# Fitting a nanobody to a plasmid stabilization system protein

How do you grip a mostly helical surface where leucine, valine and alanine sit right beside acidic and polar side chains? A binder has to cover the greasy parts while compensating any polar groups it takes away from water. The target here is a plasmid stabilization system protein from Pirellulaceae (possibly one domain of it), and the binder is a nanobody.

Target sequence: MSRYLLSHSANANLDEIAGDASNAVAILEALHNTFQVLANHPGVGTLREDLLPGIRVFSPPRPANNYVIFFYPISGGIEVAAVIHGSRDWISMFTDGFRPKKS

Starting nanobody: QVQLQESGGGLVQPGGSLRLSCAASGTDRPLYHVGWYRQAPGKERELVASIRLFQEPEYAESVEGRFTISRDNVKNTLYLQMNSLKPEDTAMYYCRDFITDSWGQGTQVTVSS

Co-folded model of the target and the binder:
């Protein structure tokens, strides 16, 4: 059984989409369908060790195609770490020491 | 501007059930991230249950297995089915839209023999 887990940061990203995008429901549905596809096939994403150890990225289909999904394979599926609009400078976010938890 | 109105509260005996409703107006879109809070006299308001569209619900430990949050996206209405009610569930219950930070006025639930 393959499942996806959403990190706190990923859920915050989805809430932002819900508040900002005019077609938010269609985008969010496409994102959740894509999370399930990735959970079933974690190796489909592109490994980006240059960002964080073990992190994978994937570009979802329309209407969510302007977003990038960041995720980790885990036992039984994936954990979604972030969902970021592709126009943002997300590379600099990772090179600045991305820290999803507080000390 | 989202407006929320709760209903369905009342007096019920321990072990009984109630179904709360929260009707949303001021928008035709389904609400994305919504939940129920409660506040007992002399206590702080606490989250009881929440749900995001396309995701499984989340529950406070004290109500897990007894309460069920659900939604009707056509009516734009949030529900809380409360089973196996206990005196400690007595509180004013509020619905909240997390996206707009909108709150209802509350509905009273009283569990007493």
């Amino acid at each position: 059984m393959s499942r996806y887990l959403l990190s706190h940061s990923a859920n915050a990203n989805l809430d932002e989409i819900a508040g900002d995008a005019s077609n938010a429901v269609a985008i969010l549905e496409a994102l959740h369908n894509t999370f399930q596809v990735l959970a079933n096939h974690p190796g489909v994403g592109t490994l980006r060790e240059d960002l964080l150890p073990g992190i994978r990225v994937f570009s979802p289909p329309r209407p969510a195609n302007n977003y990038v999904i960041f995720f980790y394979p885990i036992s039984g599926g994936i954990e979604v770490a972030a969902v970021i609009h592709g126009s943002r400078d997300w590379i600099s976010m990772f090179t600045d020491g991305f820290r999803p938890k507080k000390s | 501007q989202v407006q929320l109105q709760e209903s369905g509260g009342g007096l019920v005996q321990p072990g009984g059930s109630l179904r709360l409703s929260c009707a949303a107006s001021g928008t035709d879109r389904p609400l994305y991230h919504v939940g129920w809070y409660r506040q007992a006299p002399g206590k702080e308001r606490e989250l009881v249950a929440s749900i995001r569209l396309f995701q499984e619900p989340e529950y406070a430990e004290s109500v897990e297995g007894r309460f069920t949050i659900s939604r009707d996206n056509v009516k734009n209405t949030l529900y809380l089915q409360m089973n196996s009610l206990k005196p400690e569930d007595t509180a004013m219950y509020y619905c909240r839209d997390f996206i707009t930070d909108s709150w209802g006025q509350g509905t009273q639930v009283t569990v007493s023999s």

All structures and effects on binding below are computed, not measured. Numbering runs sequentially along each chain and follows no antibody scheme.

In the starting model, the nanobody's CDR1 and CDR2 loops make most of the contacts, with CDR3 adding Ile99. Each design is built from the best design so far and compared with it.

## 1. Position 29

The first design has histidine in place of the binder's Arg29, a CDR1 residue that only grazes the target's Ala18. The variant is annotated as affinity-preserving in the prediction, so the starting design stays. His29 brushes the target's Val25 instead, and trading one marginal contact for another seems to matter little.

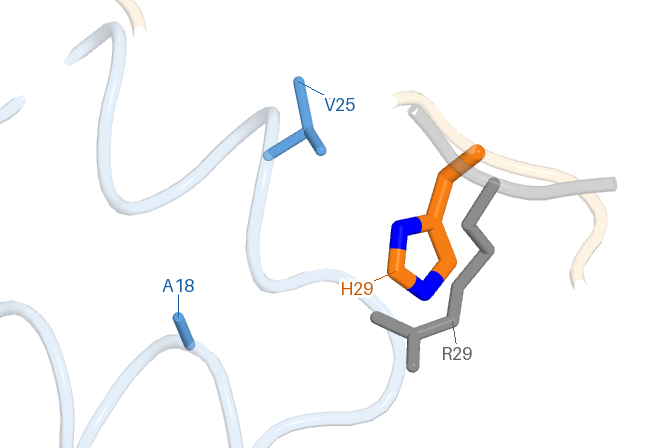
Histidine in place of Arg29 near target Ala18 and Val25, with the old side chain gray, the new one orange and target residues blue. The close-ups each come from a single predicted structure, whose polar contacts are dashed; the text counts only contacts that most of the models share.

## 2. Positions 32, 52 and 54

This design puts asparagine in place of Tyr32, phenylalanine in place of Arg52 and aspartate in place of Phe54. In CDR1, Tyr32 lies against the target's Leu14, Asp15, Ala18 and Leu28. In CDR2, Arg52 rests on target Asn11 and forms a salt bridge with Asp15, while Phe54 covers target Leu28, Glu29 and His32.

My guess, from the prediction, is that the combination greatly weakens binding. No reliable pose emerges. Both original aromatic rings and the salt bridge go at once, so the blame cannot be divided.

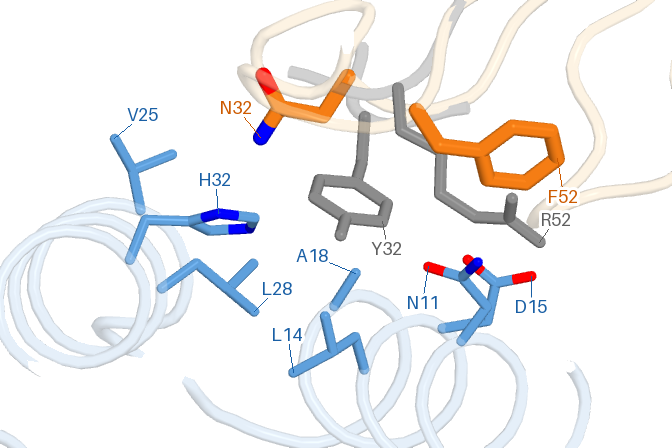
Phe52 and Asn32, overlaid on the earlier pose, near target Asn11, Asp15 and Leu28.

## 3. Positions 32, 54 and 99

Next come isoleucine in place of Tyr32, leucine in place of Phe54 and valine in place of Ile99. The old rings flank the target's Leu28, and Ile99 touches its Asp15 and Ala18. Assuming the binder acquires all three, the complex is predicted to be much less stable. Its placement becomes uncertain. The replacements are all hydrophobic but smaller, so together they may leave too much space unfilled.

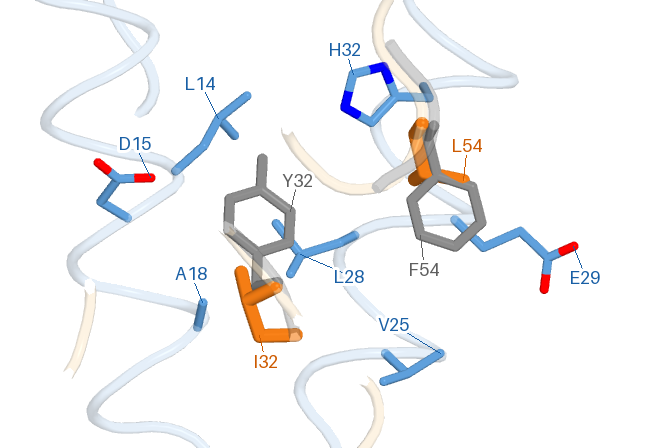
Leu54 and Ile32, overlaid on the earlier pose, near target Leu14, Leu28 and His32.

## 4. Position 52

Here the only substitution is glycine in place of Arg52, the partner of target Asn11 and Asp15. This likely makes the nanobody a far looser binder in the model, with no dependable pose. Glycine offers neither a positive charge nor a side chain to pack, and it can loosen the loop. Arg52 appears important, though this design cannot separate those effects.

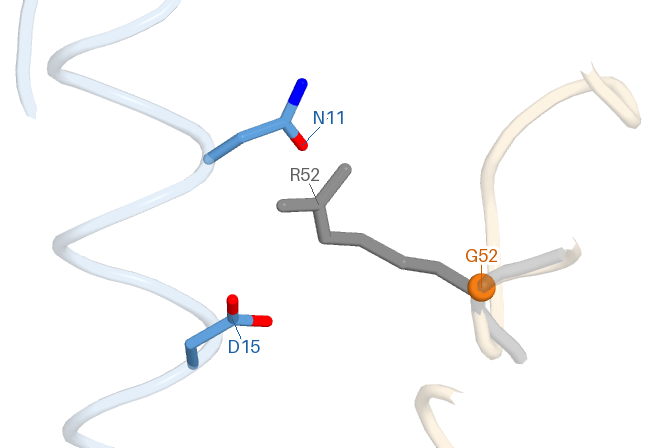
Glycine in place of Arg52, overlaid on the earlier pose, by target Asn11 and Asp15.

## 5. Positions 29, 52 and 53

This design has methionine in place of Arg29, leucine in place of Arg52 and phenylalanine in place of Leu53. Arg29 skims target Ala18, Arg52 pairs with Asp15, and Leu53 in CDR2 leans on Val25. Introducing these is predicted to lower binding sharply. The binder finds no settled position. Leucine cannot replace the salt bridge, which is a plausible cause, but the other substitutions may contribute.

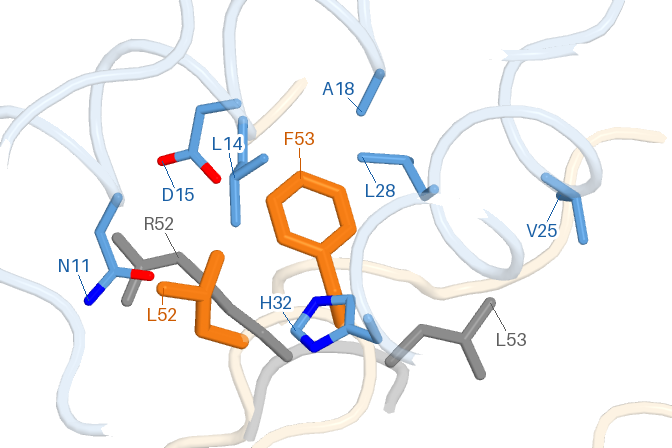
Phe53 and Leu52, overlaid on the earlier pose, near target Asn11, Asp15 and Val25.

## 6. Positions 32, 53 and 54

Now take isoleucine in place of Tyr32, histidine in place of Leu53 and asparagine in place of Phe54. Between them, the old residues cover the target's Leu14, Ala18, Val25 and Leu28. With these changes, the nanobody is expected to bind much less readily. The pose is unresolved, perhaps because smaller or more polar side chains collectively suit that hydrophobic strip poorly.

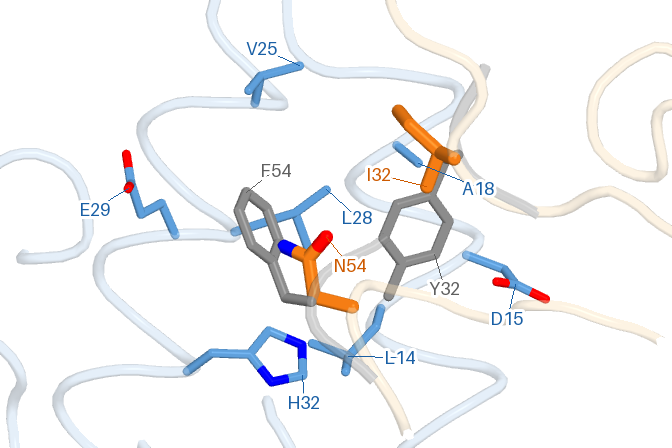
Asn54 and Ile32, overlaid on the earlier pose, near target Leu14, Val25 and Leu28.

## 7. Position 30

The substitution is threonine in place of Pro30, a CDR1 residue resting against the target's Val25. The variant is annotated as affinity-enhancing in the prediction and becomes the best design so far.

Thr30 only brushes Val25, so its own packing does not explain the gain. However, the binder's Arg29 now hydrogen-bonds to the backbone of target Ala18, while Leu53 only lightly touches Val25 and His32. Removing proline's backbone constraint may let the loop settle differently.

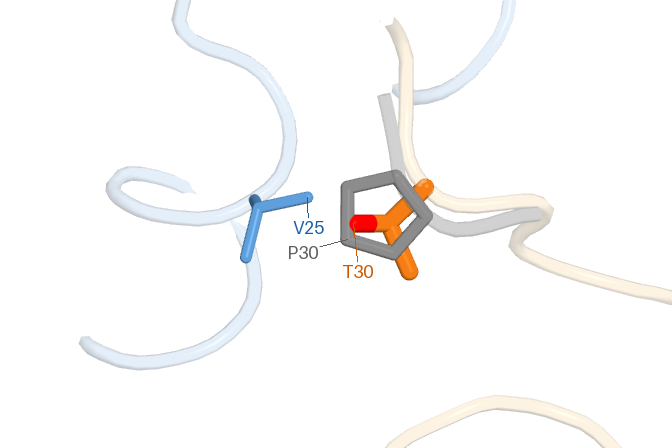
Threonine in place of Pro30, beside target Val25.

## 8. Positions 29, 52 and 53

On the Thr30 background come methionine in place of Arg29, aspartate in place of Arg52 and tyrosine in place of Leu53. The arginines bond to the target's Ala18 backbone and Asp15 respectively, and Leu53 skims its Val25 and His32. Going by the prediction, my guess is that these weaken binding severely. No trustworthy pose remains. Asp52 would face a like charge, and Met29's side chain cannot donate a hydrogen bond, though neither effect is isolated.

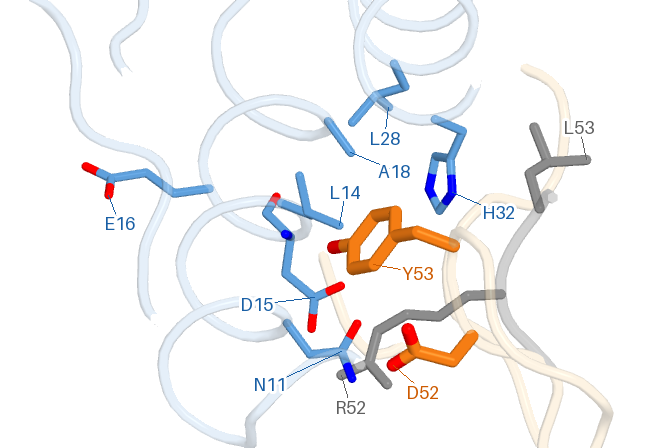
Tyr53 and Asp52, overlaid on the earlier pose, near target Asn11, Asp15 and His32.

## 9. Position 29

This design has lysine in place of Arg29, which hydrogen-bonds to the backbone of target Ala18. Assuming the binder acquires it, the modelled complex will be more stable, so Lys29 is carried forward with Thr30.

Lysine keeps the same hydrogen bond, so the contacts alone do not explain the improvement. Ala18 lies near the end of a helix, where exposed carbonyls welcome a positive group, and a compact amine may fit there more easily than arginine's broad guanidinium.

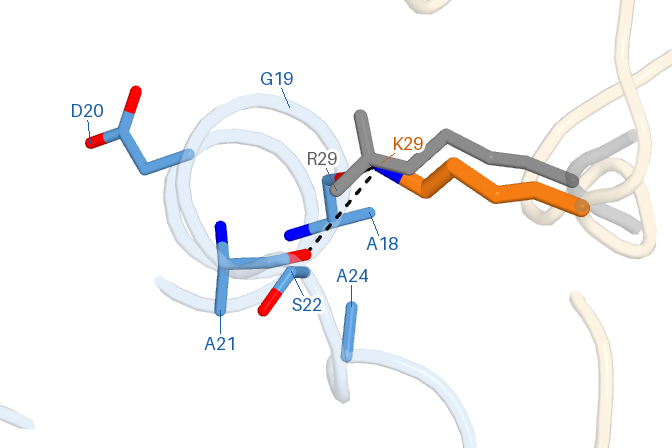
Lysine in place of Arg29, near target Ala18, Gly19, Asp20 and Ala21.

## 10. Position 54

Here we have asparagine in place of Phe54, whose ring spans the target's Leu28, Glu29 and His32. This likely makes a much looser binder than the best design so far, according to the model. There is no convincing pose. A short polar amide presumably cannot cover the surface that the ring does.

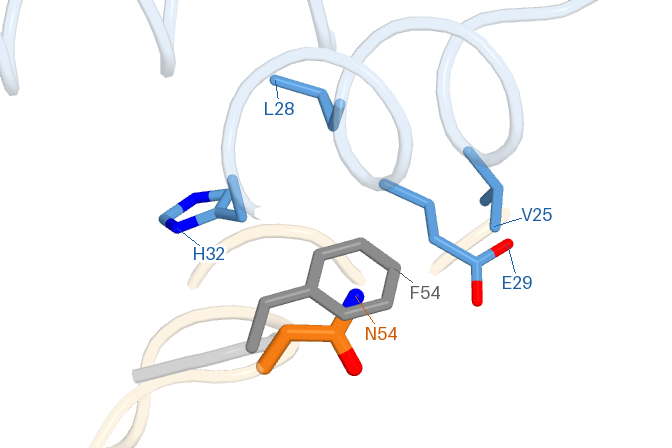
Asparagine in place of Phe54, overlaid on the earlier pose, near target Leu28, Glu29 and His32.

## 11. Position 29

The next substitution is alanine in place of Lys29, the hydrogen-bond donor to target Ala18. Introducing it is predicted to lower binding by a large margin. Ala29 makes no lasting contact with the target. Histidine is tolerated in the Pro30 background, where arginine makes no such bond, so this position may matter most once the loop has settled around Thr30.

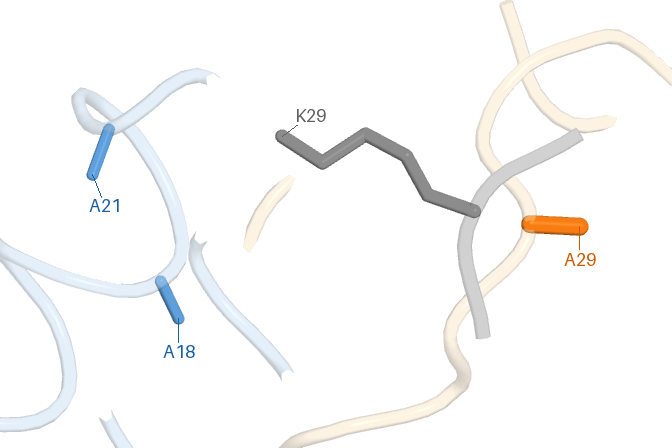
Alanine in place of Lys29, near target Ala18 and Ala21.

## 12. Position 54

This design puts threonine in place of Phe54, over the target's Leu28, Glu29 and His32. The nanobody is now expected to bind far less readily, and its pose is uncertain. Threonine has a methyl group but, like asparagine, probably lacks the reach and flat surface needed here.

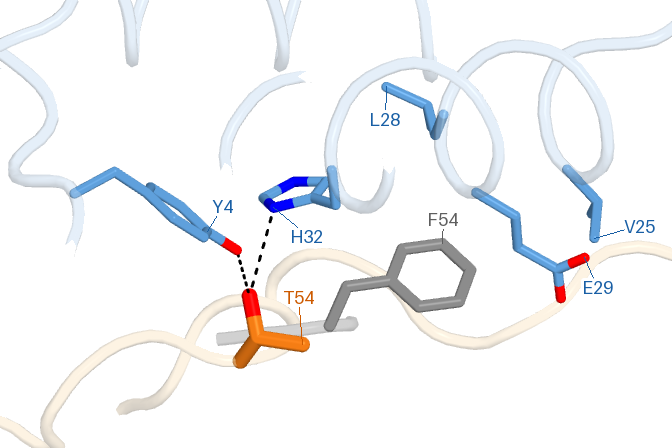
Threonine in place of Phe54, near target Tyr4, Leu28, Glu29 and His32.

## 13. Positions 28, 34 and 100

Three substitutions come together: threonine in place of Asp28 and leucine in place of Val34 in CDR1, and serine in place of Thr100 in CDR3. None of the old residues touches the target consistently. The variant is annotated as affinity-enhancing in the prediction, and all three join Lys29 and Thr30 in the best design so far.

The new residues make no steady contact either, leaving the gain unexplained. Loop support or one less negative charge near an acidic surface could help, but no single substitution can be credited.

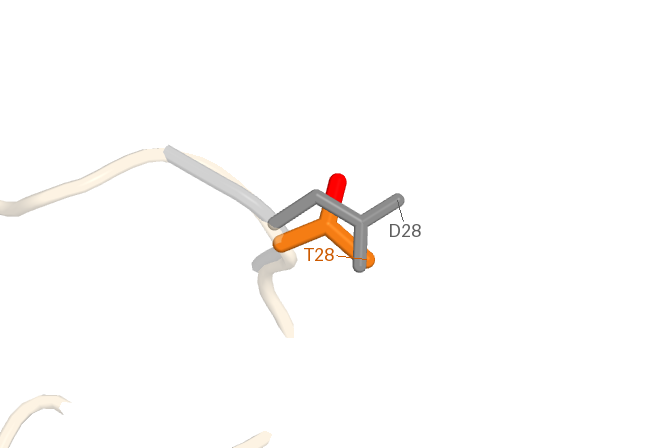
Threonine in place of Asp28, with no target residue close enough to draw.

## 14. Positions 32, 52 and 54

This design has phenylalanine in place of Tyr32, glutamate in place of Arg52 and histidine in place of Phe54. The old rings sit on either side of target Leu28, and the arginine pairs with Asp15. My guess, following the model, is that the set weakens binding greatly. No pose is well supported. Reversing the charge opposite Asp15 is an obvious suspect, so this says little about Phe32 or His54 alone.

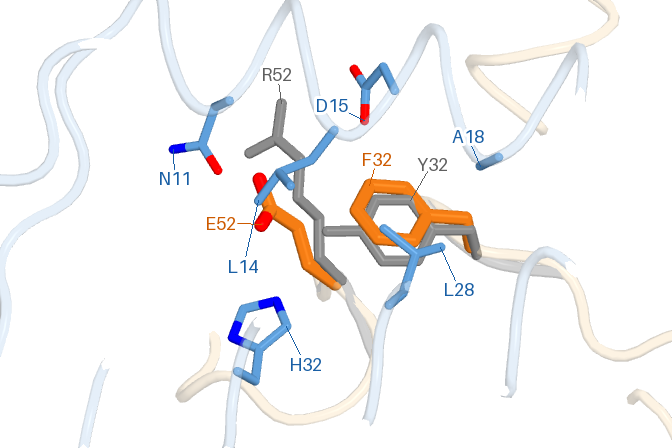
Phe32 and Glu52, overlaid on the earlier pose, near target Asn11, Asp15 and Leu28.

## 15. Position 33

Now consider tyrosine in place of His33, a CDR1 residue that hydrogen-bonds to the target's Asp15. Assuming the binder acquires it, the complex is predicted to be less stable, and histidine stays. Tyr33 presses against Asp15 without the hydrogen bond. It probably shields the carboxylate from water while giving it no polar partner in return.

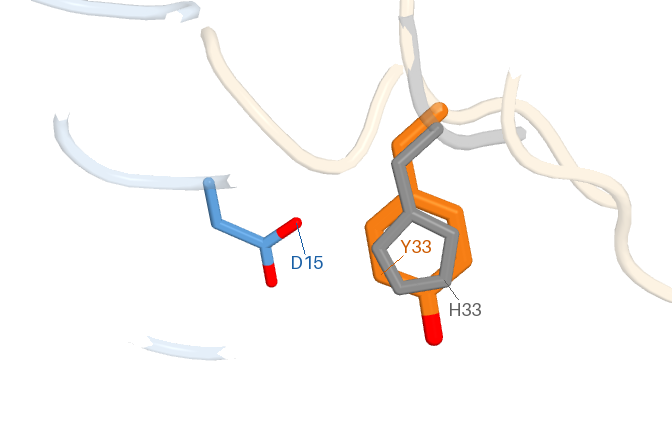
Tyrosine in place of His33, beside target Asp15.

## 16. Position 29

This design restores arginine in place of Lys29, which bonds to the backbone of target Ala18. That likely makes a looser binder in the model, so lysine is kept. Arg29 now bonds to the backbone of target Ala21 instead. Since arginine also trails lysine when both reach Ala18, side-chain fit seems a better explanation than the change of partner alone.

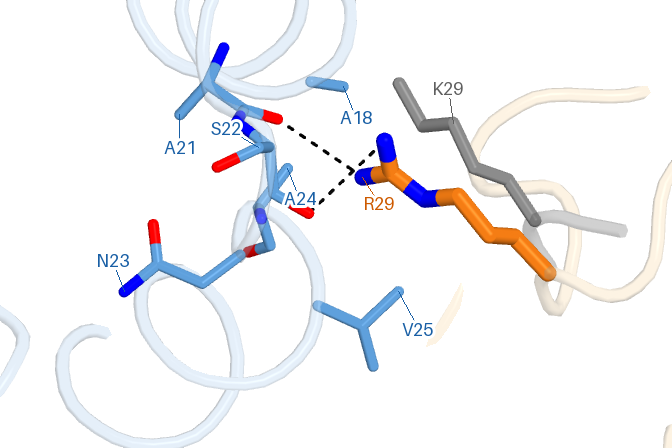
Arginine in place of Lys29, near target Ala18, Ala21 and Ser22.

## 17. Position 54

The substitution is tyrosine in place of Phe54, the ring on the target's Leu28, Glu29 and His32. Introducing it is predicted to lower binding, though less drastically than asparagine or threonine, and phenylalanine stays. Tyr54 touches the same residues, but the binder's Leu53 loses its packing against target Val25. Accommodating the extra hydroxyl may shift CDR2.

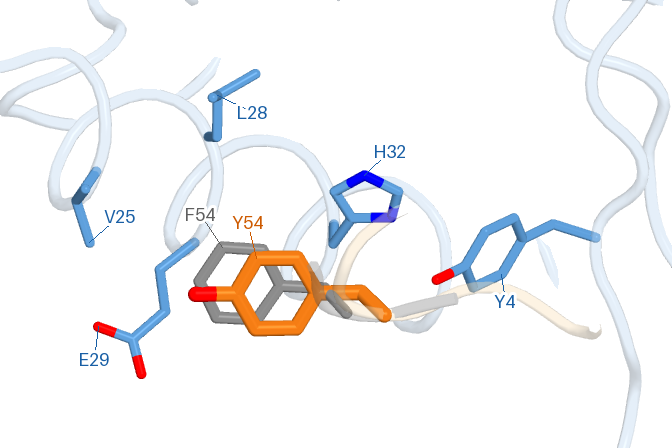
Tyrosine in place of Phe54, near target Val25, Leu28, Glu29 and His32.

## What this target wants from a binder

The overall best is design 13, carrying Thr28, Lys29, Thr30, Leu34 and Ser100. It is predicted to bind far better than the starting nanobody, with a confidently modelled interface.

Final nanobody: QVQLQESGGGLVQPGGSLRLSCAASGTTKTLYHLGWYRQAPGKERELVASIRLFQEPEYAESVEGRFTISRDNVKNTLYLQMNSLKPEDTAMYYCRDFISDSWGQGTQVTVSS

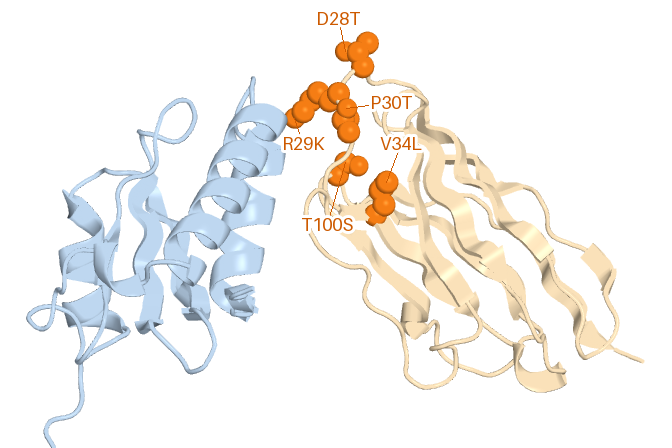
The whole final complex, with the target pale blue, the binder pale orange and side chains that differ from the start as orange spheres.

The predictions favor polar partners for the target's Asp15: a salt bridge from the binder's Arg52 and a hydrogen bond from His33. They favor phenylalanine at binder position 54, over target Leu28, Glu29 and His32. At position 29 they prefer lysine, reaching the target's Ala18 backbone, with threonine rather than proline next door.

The binder's Tyr32 covers target Leu14, Asp15, Ala18 and Leu28, while Leu53 meets Val25 and Ile99 meets Asp15 and Ala18. These are only ever changed in groups, so their individual requirements remain open. Binder Gln55, which lies against target Leu6 and His32 and hydrogen-bonds to Asn11, is untested.

The predictions argue against removing Arg52, putting tyrosine at 33, shortening Lys29 to alanine, or replacing Phe54 with a small polar residue or even tyrosine. They favor keeping the central aromatic and polar contacts intact while adjusting the loop residues around them.